# A nanobody against an SseB N-terminal domain protein

The target is an SseB protein N-terminal domain-containing protein from Thomasclavelia; the sequence may cover just one domain.

Target: MIYNYQNNNDLDSLRDILEYLKSNPVYIITKIKISKKRLLTLSKDEIKFLLENPVSIDNKLYFSIFSKKVSKYCLELKLIDYLKLMKKLNVNAIVIDHNLESRLFLSKDTIEYLKYIIAFK

Starting nanobody: QVQLVEYGGGSVQAGGYLRLSCVASGSGVSNYIMGWYRQAPGKERELVASIGSRGSTDYADSVKGRFTISRDNAKNTVYLQMNSLKPEDTAVYYCAALRLGRNSEFYWGQGTQVTVSS

Backbone model:
């Protein structure tokens, strides 16, 4: 699904990918087992410490989410819950499936465009 | 990589029309999602219209039925036909090009002023 969009920038294909991400869980890798509820109550620095697999893009630090379970310590989230986490971390871009063939980077400007097509908040 | 230059801005009276052009250079944009945004003074930039690589379109509710986005890939150009212009359409209009991928690309034009007077 996500891999096919990398080769086809059509609005219908974009909407299909976003609907897939909205309708299915995403996964984050954590250093320890932790619940979603507890993670969302932590401070910015505590969250940054607990997340695994940092990604550096243009000297900024991000963390990847995954379209499927990829590690023993994966926390399952809805995309909307991850967006709340991003807001707390003051992160304006999304990396999906880092180090996989299905890798997708959604820049700040891309996310703003997506708000007008299929709202993720 | 991709440079975008907007043309066709200006001043018109309410009820008038303008046609904006966005010419891309550096590389072809046929596989990009193209869009027009606008920013009025003191307001956030907002998407007005977009057109996908295969021609699908989407419009902000405030411009539906009045504005038409189109593309001519042979000329590497995107257009915005703006009809029935209102003072509320006064803004700087920006062209944008987006390609999703492993390293997504997003490019902005410099903008062109549109002023609609009563």

The site spans a loop and helix around target Asn9 and Leu11, a loop and strand around Phe105, and a helix bearing Thr110, Tyr113 and Tyr116. Numbering is sequential along each chain, with no antibody scheme. All structures are modelled, and every verdict on binding is a prediction drawn from the modelled interface, not a measurement.

## CDR3, CDR1 and the target's strand

Binder Ser104 to Asp replaces a CDR3 residue that rests on target Phe105 and hydrogen-bonds to its backbone. The result is a predicted gain, and this variant becomes the current lead. Asp104 stays against Phe105 and now bonds to target Ser107, probably a good partner for a carboxylate.

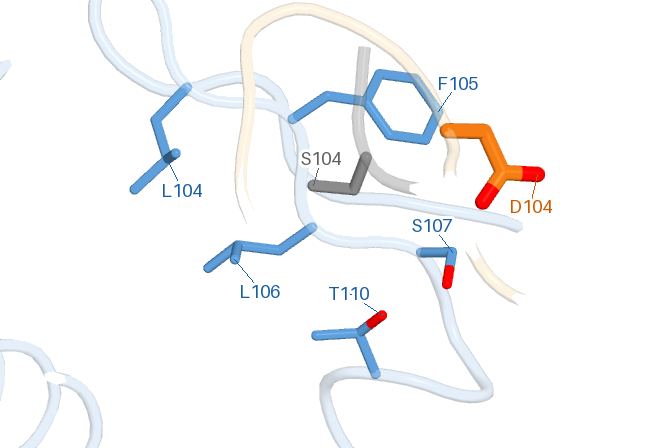
Binder Ser104 to Asp near target Phe105 and Ser107, with the old side chain gray, the new one orange and target residues blue. Only one of the repeated predictions is pictured each time, with dashes for its possible hydrogen bonds; the discussion ignores those that don't recur across predictions.

Binder Ile33 to Phe comes with Tyr59 to Ile. In CDR1, Ile33 lies against target Asn9, Leu11, Leu14 and Tyr113, while CDR2's Tyr59 only grazes target Phe120. The pair gives a predicted loss. Phe33 adds target Asp10, but Ile59 has no lasting contact, and binder Gly101 loses its backbone bond to target Phe105. Neither replacement can be blamed individually.

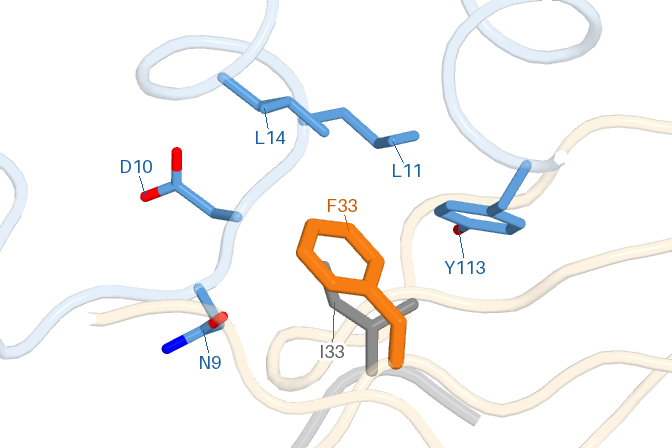
Binder Ile33 to Phe among target Asn9, Asp10, Leu11, Leu14 and Tyr113.

Binder Phe106 to Val shrinks the CDR3 side chain covering target Asp109 and Thr110. A predicted loss follows. Valine reaches both residues, but binder Leu47 comes off target Tyr113 and binder Ser50 loses its hydrogen bond to it. The larger ring may help seat the nanobody along this helix.

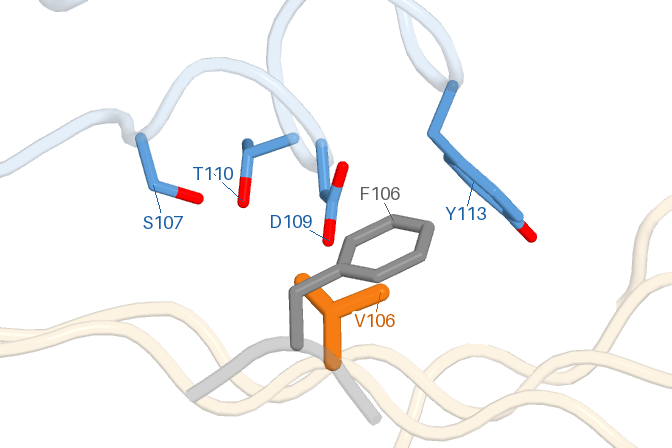
Binder Phe106 to Val beside target Asp109, Thr110 and Tyr113.

## CDR2 and the helical surface

Binder Asp58 to Ile replaces a CDR2 residue that touches target Leu11 and Ile117 and forms a salt bridge with Arg15. This brings a predicted gain and a new current lead. The bridge is gone, but Ile58 contacts target Leu11, Ile117 and Phe120. Such nonpolar surroundings probably suit a hydrocarbon better than a charge that must shed water.

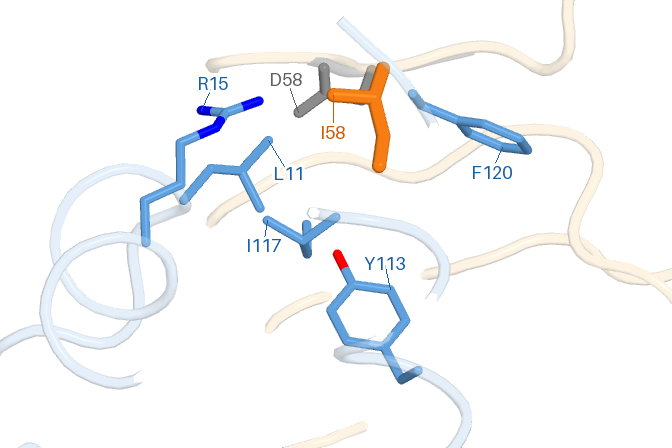
Binder Asp58 to Ile near target Leu11, Arg15, Ile117 and Phe120.

Binder Tyr59 to Trp is paired with Leu100 to Ile. Tyr59 brushes target Phe120; Leu100, in CDR3, meets target Leu14 and bonds through its backbone to Asn9. Predicted binding is essentially unchanged, so the current lead stays. Trp59 remains peripheral, and Ile100 keeps leucine's contacts while adding target Thr110, consistent with a conservative exchange.

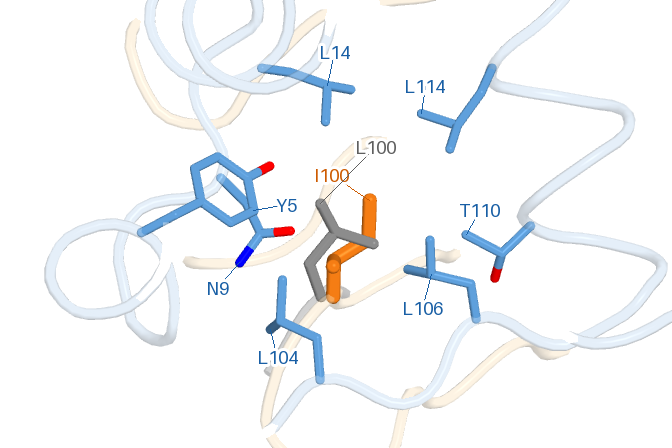
Binder Leu100 to Ile among target Asn9, Leu14, Leu106 and Thr110.

Binder Ile33 to Tyr puts a ring where isoleucine meets target Asn9, Leu11, Leu14 and Tyr113. The prediction holds level, and the replacement is not kept. Tyr33 retains those neighbors and bonds to the backbone of target Asp10, but binder Leu100 loses its bond to Asn9. These changes may cancel.

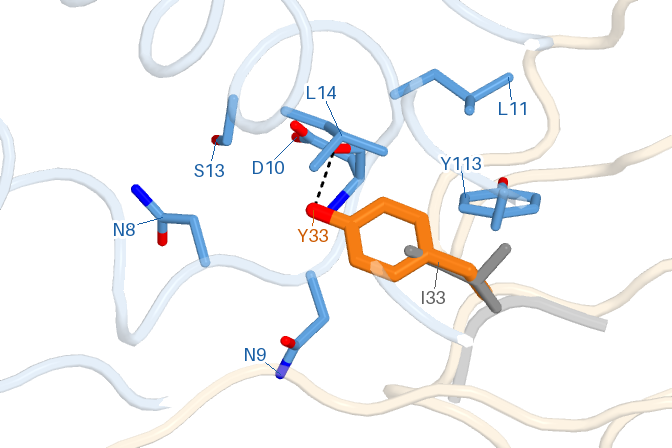
Binder Ile33 to Tyr near target Asn9, Asp10, Leu11 and Tyr113.

Binder Ser56 to Asp accompanies Asn103 to Leu. Ser56, in CDR2, touches target Leu11, and Asn103, in CDR3, hydrogen-bonds to target Arg103. Together they yield a predicted gain, and both enter the current lead. Asp56 bonds to the Leu11 backbone despite the like charge of nearby target Asp10, while binder Leu103 only skims target Arg103 and Phe105. The new bond may help, but the credit cannot be divided.

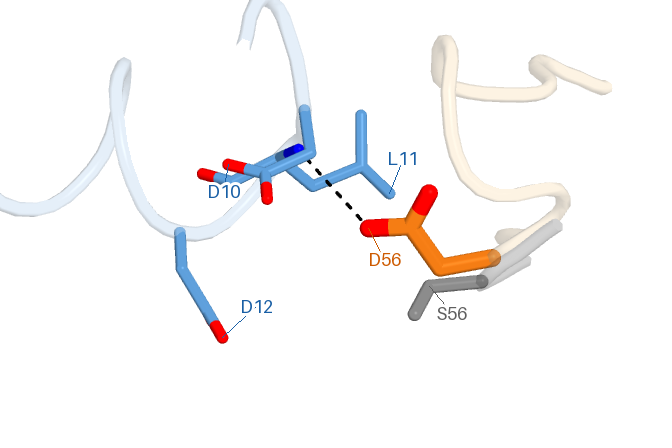
Binder Ser56 to Asp beside target Asp10, Leu11 and Asp12.

## Backbone contacts and the flank of CDR3

Binder Gly101 to Arg adds a side chain where CDR3 pairs backbone to backbone with target Phe105. The variant shows a predicted loss. The pairing disappears, and Arg101 makes only glancing contact with target Gln6, Arg103, Leu104 and Phe105. Glycine's small size or flexibility probably permits the close approach.

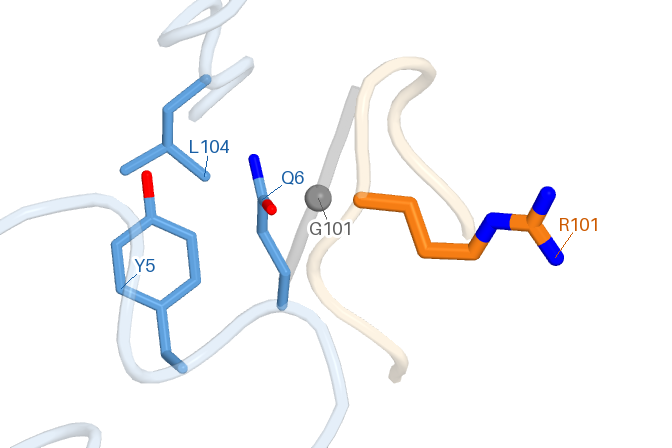
Binder Gly101 to Arg near target Tyr5, Gln6 and Leu104.

Binder Ser53 to Arg is combined with Gly101 to Arg. In CDR2, Ser53 bonds to the backbone of target Asn9 through both its own backbone and its hydroxyl; Gly101 pairs with target Phe105. This too is a predicted loss. Neither arginine keeps those bonds or finds a firm substitute. Since Arg101 is unfavorable alone, the share owed to Arg53 is unclear.

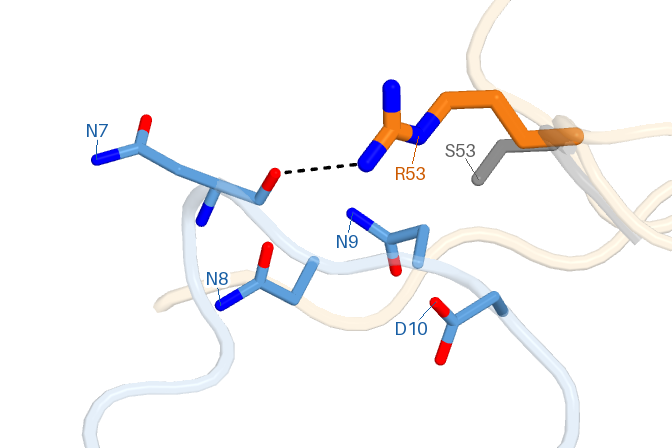
Binder Ser53 to Arg beside target Asn7, Asn8, Asn9 and Asp10.

Binder Phe106 to Asp swaps the ring lying on target Asp109 and Thr110 for a carboxylate. The predicted loss is large, and the nanobody cannot be placed reliably. Repulsion from Asp109 plausibly compounds the removal of bulk, which was already costly with valine.

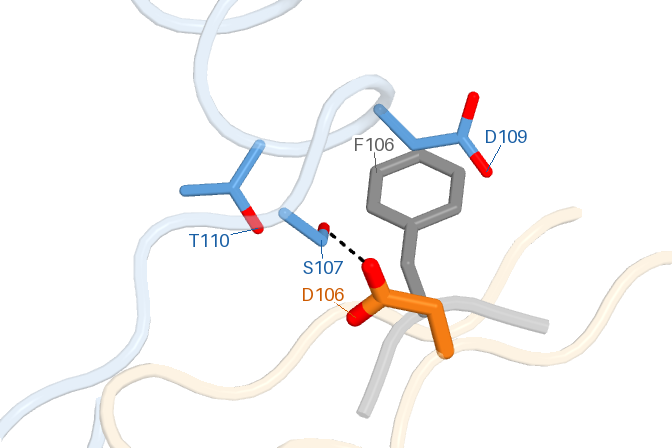
Binder Phe106 to Asp with target Ser107, Asp109 and Thr110.

Binder Leu100 to Arg goes with Arg102 to Lys, both in CDR3. In the current lead, Leu100 nestles among target Tyr5, Leu14, Ile17 and Leu106, and Arg102 bonds to the backbone at target Leu100, Glu101 and Arg103. A large predicted loss results. Arg100 touches only target Asn9, Lys102 holds no stable contact, and binder Ser53 lets go of Asn9. A charge probably suits the nonpolar pocket poorly, though Lys102 may contribute.

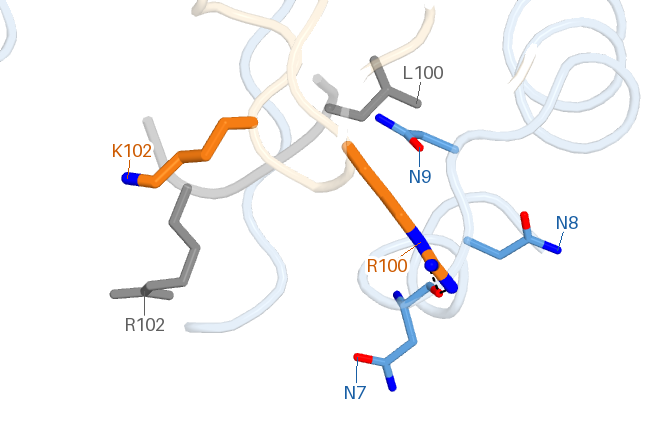
Binder Leu100 to Arg and Arg102 to Lys, with the old binder overlaid on the new pose and target Asn7, Asn8 and Asn9 drawn.

## Around target Asn9 and Leu11

Binder Ser53 to Arg is next paired with Asp56 to Gln. The old residues bond to the target backbone at Asn9 and Leu11, respectively. The outcome is a predicted loss. Arg53 bonds instead to target Asn8 and Asp10, and Gln56 to Asp10. These links, even with a like-charge pairing removed, apparently do not repay the original bonds.

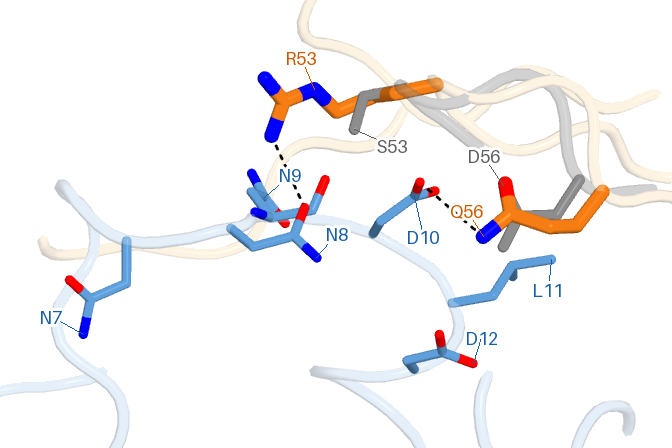
Binder Ser53 to Arg and Asp56 to Gln along target Asn7 through Asp12.

Binder Ile33 to Pro and Ser53 to Gly alter the packing on target Leu11, Leu14 and Tyr113 and the bonding to Asn9. They produce a large predicted loss, with no dependable binding arrangement. Proline restricts the backbone and glycine removes the hydroxyl; either could unsettle this region.

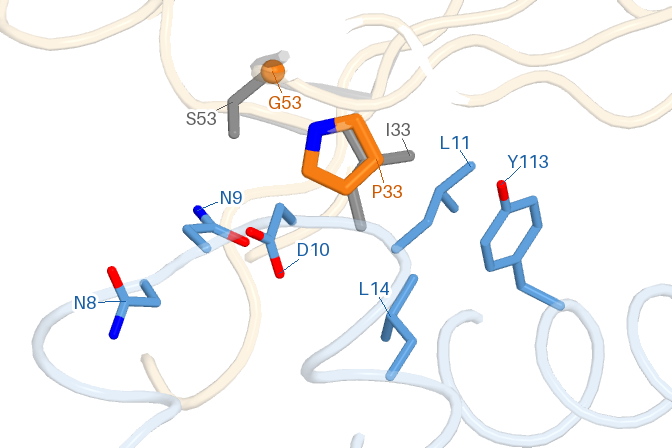
Binder Ile33 to Pro and Ser53 to Gly with target Asn9, Leu11, Leu14 and Tyr113.

Binder Ile33 to Leu joins Phe106 to Leu. Ile33 sits against target Asn9, Leu11, Leu14 and Tyr113, and Phe106 against Asp109 and Thr110. Again the predicted loss is large and the placement uncertain. Losing the ring fits the other results at binder position 106, but Leu33 is not tested alone.

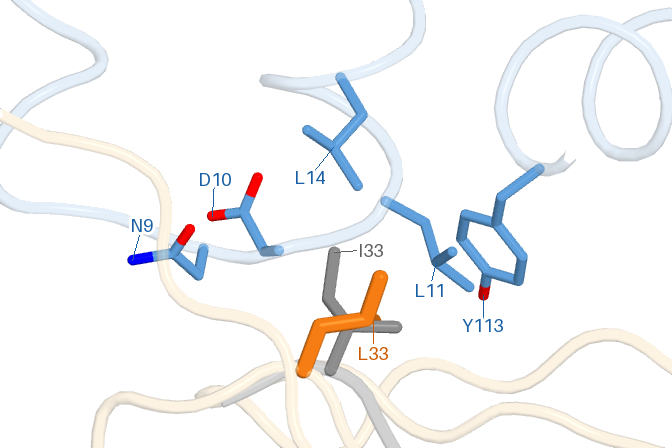
Binder Ile33 to Leu with target Asn9, Leu11, Leu14 and Tyr113.

## The polar edges of CDR2 and CDR3

Binder Asp56 to Gln comes with Asp104 to Leu. Asp56 bonds to the target Leu11 backbone; Asp104, in the current lead, forms a salt bridge with target Lys60, bonds to Tyr62 and touches Phe105. The combination registers a predicted loss. Gln56 turns to target Asp10, and binder Leu104 settles among target Leu14, Leu104, Leu106 and Thr110. Binder Ser53 also loses its Asn9 bonds, suggesting that the new packing displaces useful contacts.

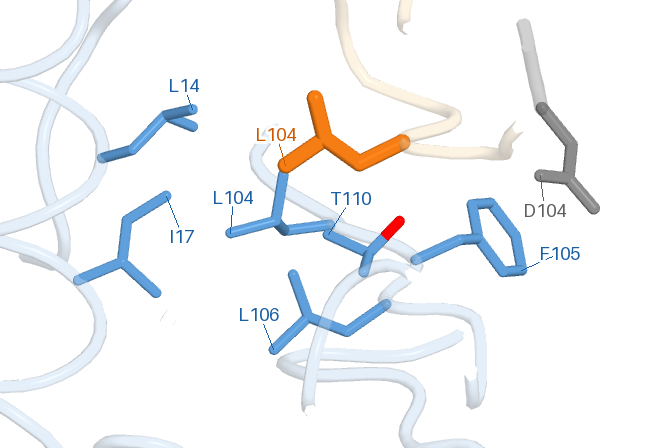
Binder Asp104 to Leu near target Leu14, Leu104, Leu106 and Thr110, with the old binder overlaid on the new pose.

Binder Ser53 to Tyr enlarges the residue bonded to the target Asn9 backbone. On its own, it causes a large predicted loss. Tyr53 leans on target Asn9 and Asp10 without those bonds, and binder Asp56 loses its bond to target Leu11. Serine's short reach to the backbone seems important, as neither bulkier residue tried here reproduces it.

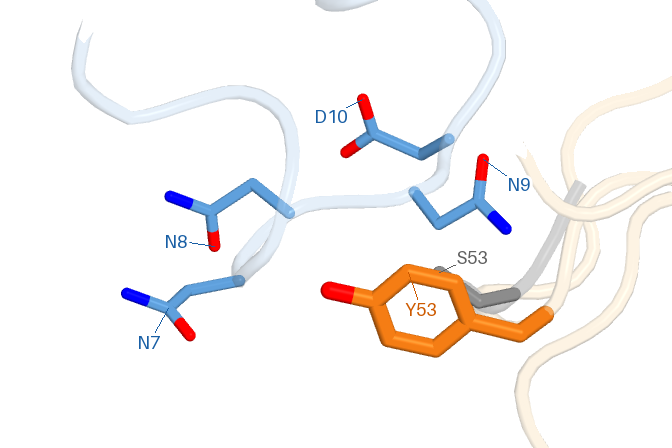
Binder Ser53 to Tyr beside target Asn7, Asn8, Asn9 and Asp10.

Binder Gly52 to Phe is coupled with Arg102 to Ile. Gly52, in CDR2, lightly touches target Asn9 and Leu11, while Arg102 bonds along target Leu100, Glu101 and Arg103. A predicted loss emerges. Phe52 contacts target Asp10, Leu11 and Leu14, but binder Asp56 loses its Leu11 bond, and Ile102 holds only target Arg103. Crowding in CDR2 or the missing arginine bonds could be responsible.

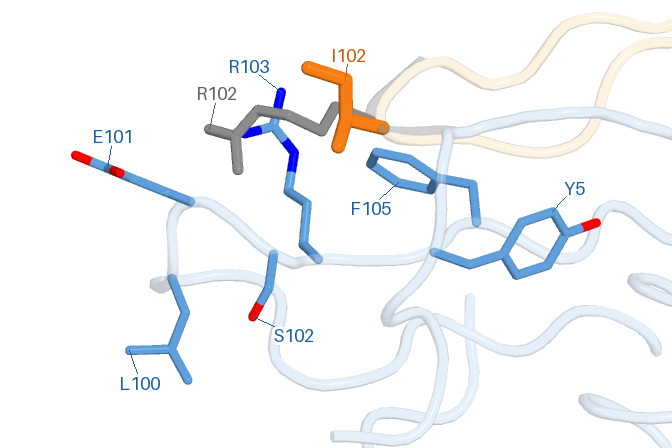
Binder Arg102 to Ile near target Leu100, Glu101, Ser102 and Arg103.

## The nonpolar pocket and target Tyr113

Binder Tyr59 to Met accompanies Leu100 to Ile. Tyr59 grazes target Phe120, and Leu100 occupies the pocket lined by target Tyr5, Leu14, Ile17 and Leu106. There is no appreciable predicted change, and the current lead stands. Met59 stays marginal, while Ile100 keeps Leu14, Ile17, Leu106 and the backbone bond to target Asn9. The pocket appears to accept either isomer.

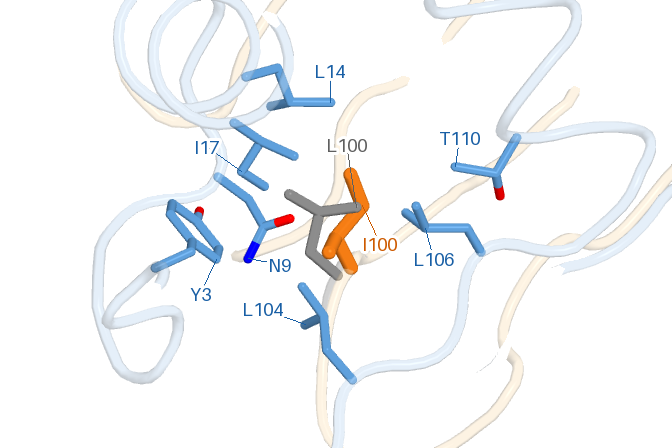
Binder Leu100 to Ile among target Tyr3, Leu14, Ile17, Leu104 and Leu106.

Binder Ser50 to Lys replaces a small CDR2 residue that touches and hydrogen-bonds to target Tyr113. It incurs a large predicted loss, leaving no trustworthy model of the complex. A long, charged side chain probably cannot fit against this aromatic surface.

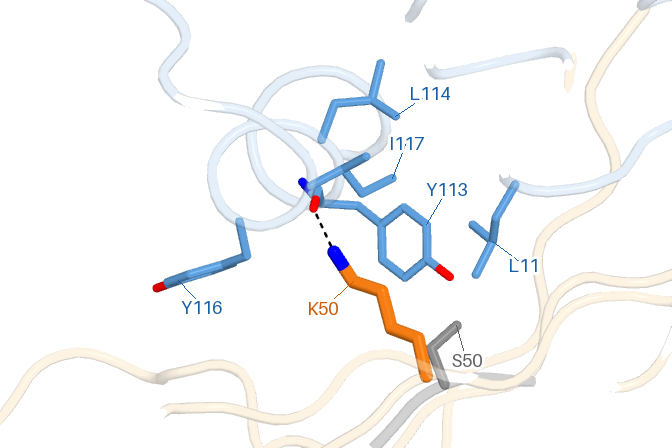
Binder Ser50 to Lys with target Leu11, Tyr113, Tyr116 and Ile117.

## What the target favors

The best design carries binder Ser104 to Asp, Asp58 to Ile, Ser56 to Asp and Asn103 to Leu. It represents a large predicted gain over the start, with moderate confidence in its modelled interface.

Final nanobody: QVQLVEYGGGSVQAGGYLRLSCVASGSGVSNYIMGWYRQAPGKERELVASIGSRGDTIYADSVKGRFTISRDNAKNTVYLQMNSLKPEDTAVYYCAALRLGRLDEFYWGQGTQVTVSS

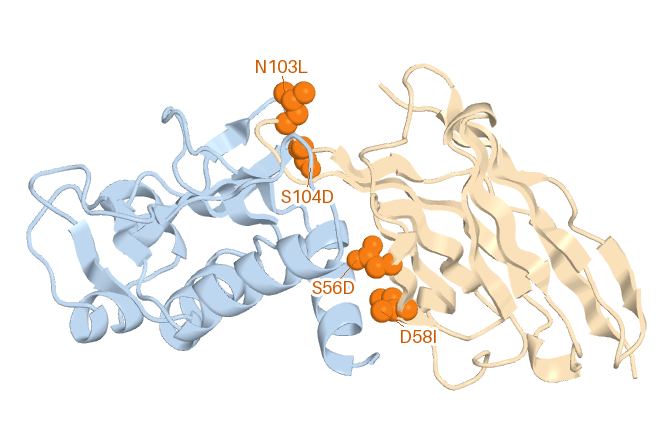
The whole final complex, with the target pale blue, the binder pale orange and side chains that differ from the start as orange spheres.

The predictions favor nonpolar binder residues on the target's hydrophobic patches: isoleucine at 58 against Leu11 and Phe120, leucine or isoleucine at 100 by Leu14 and Leu106, and phenylalanine at 106 over Asp109 and Thr110. Binder position 33 accepts isoleucine or tyrosine, and 59 appears peripheral.

They also favor small binder residues at close hydrogen bonds: Ser50 at target Tyr113, Ser53 at Asn9 and Gly101 at Phe105. Binder Asp104 suits the polar edge by target Lys60 and Tyr62. Binder Asp56, Arg102 and Leu103 are worth keeping, though their evidence comes only from paired replacements.

The models argue against bulk at binder positions 50, 53 and 101, a smaller or acidic residue at 106, and probably a charge at 100. Added contacts bring no predicted gain in the variants that give up the backbone bonds to target Asn9.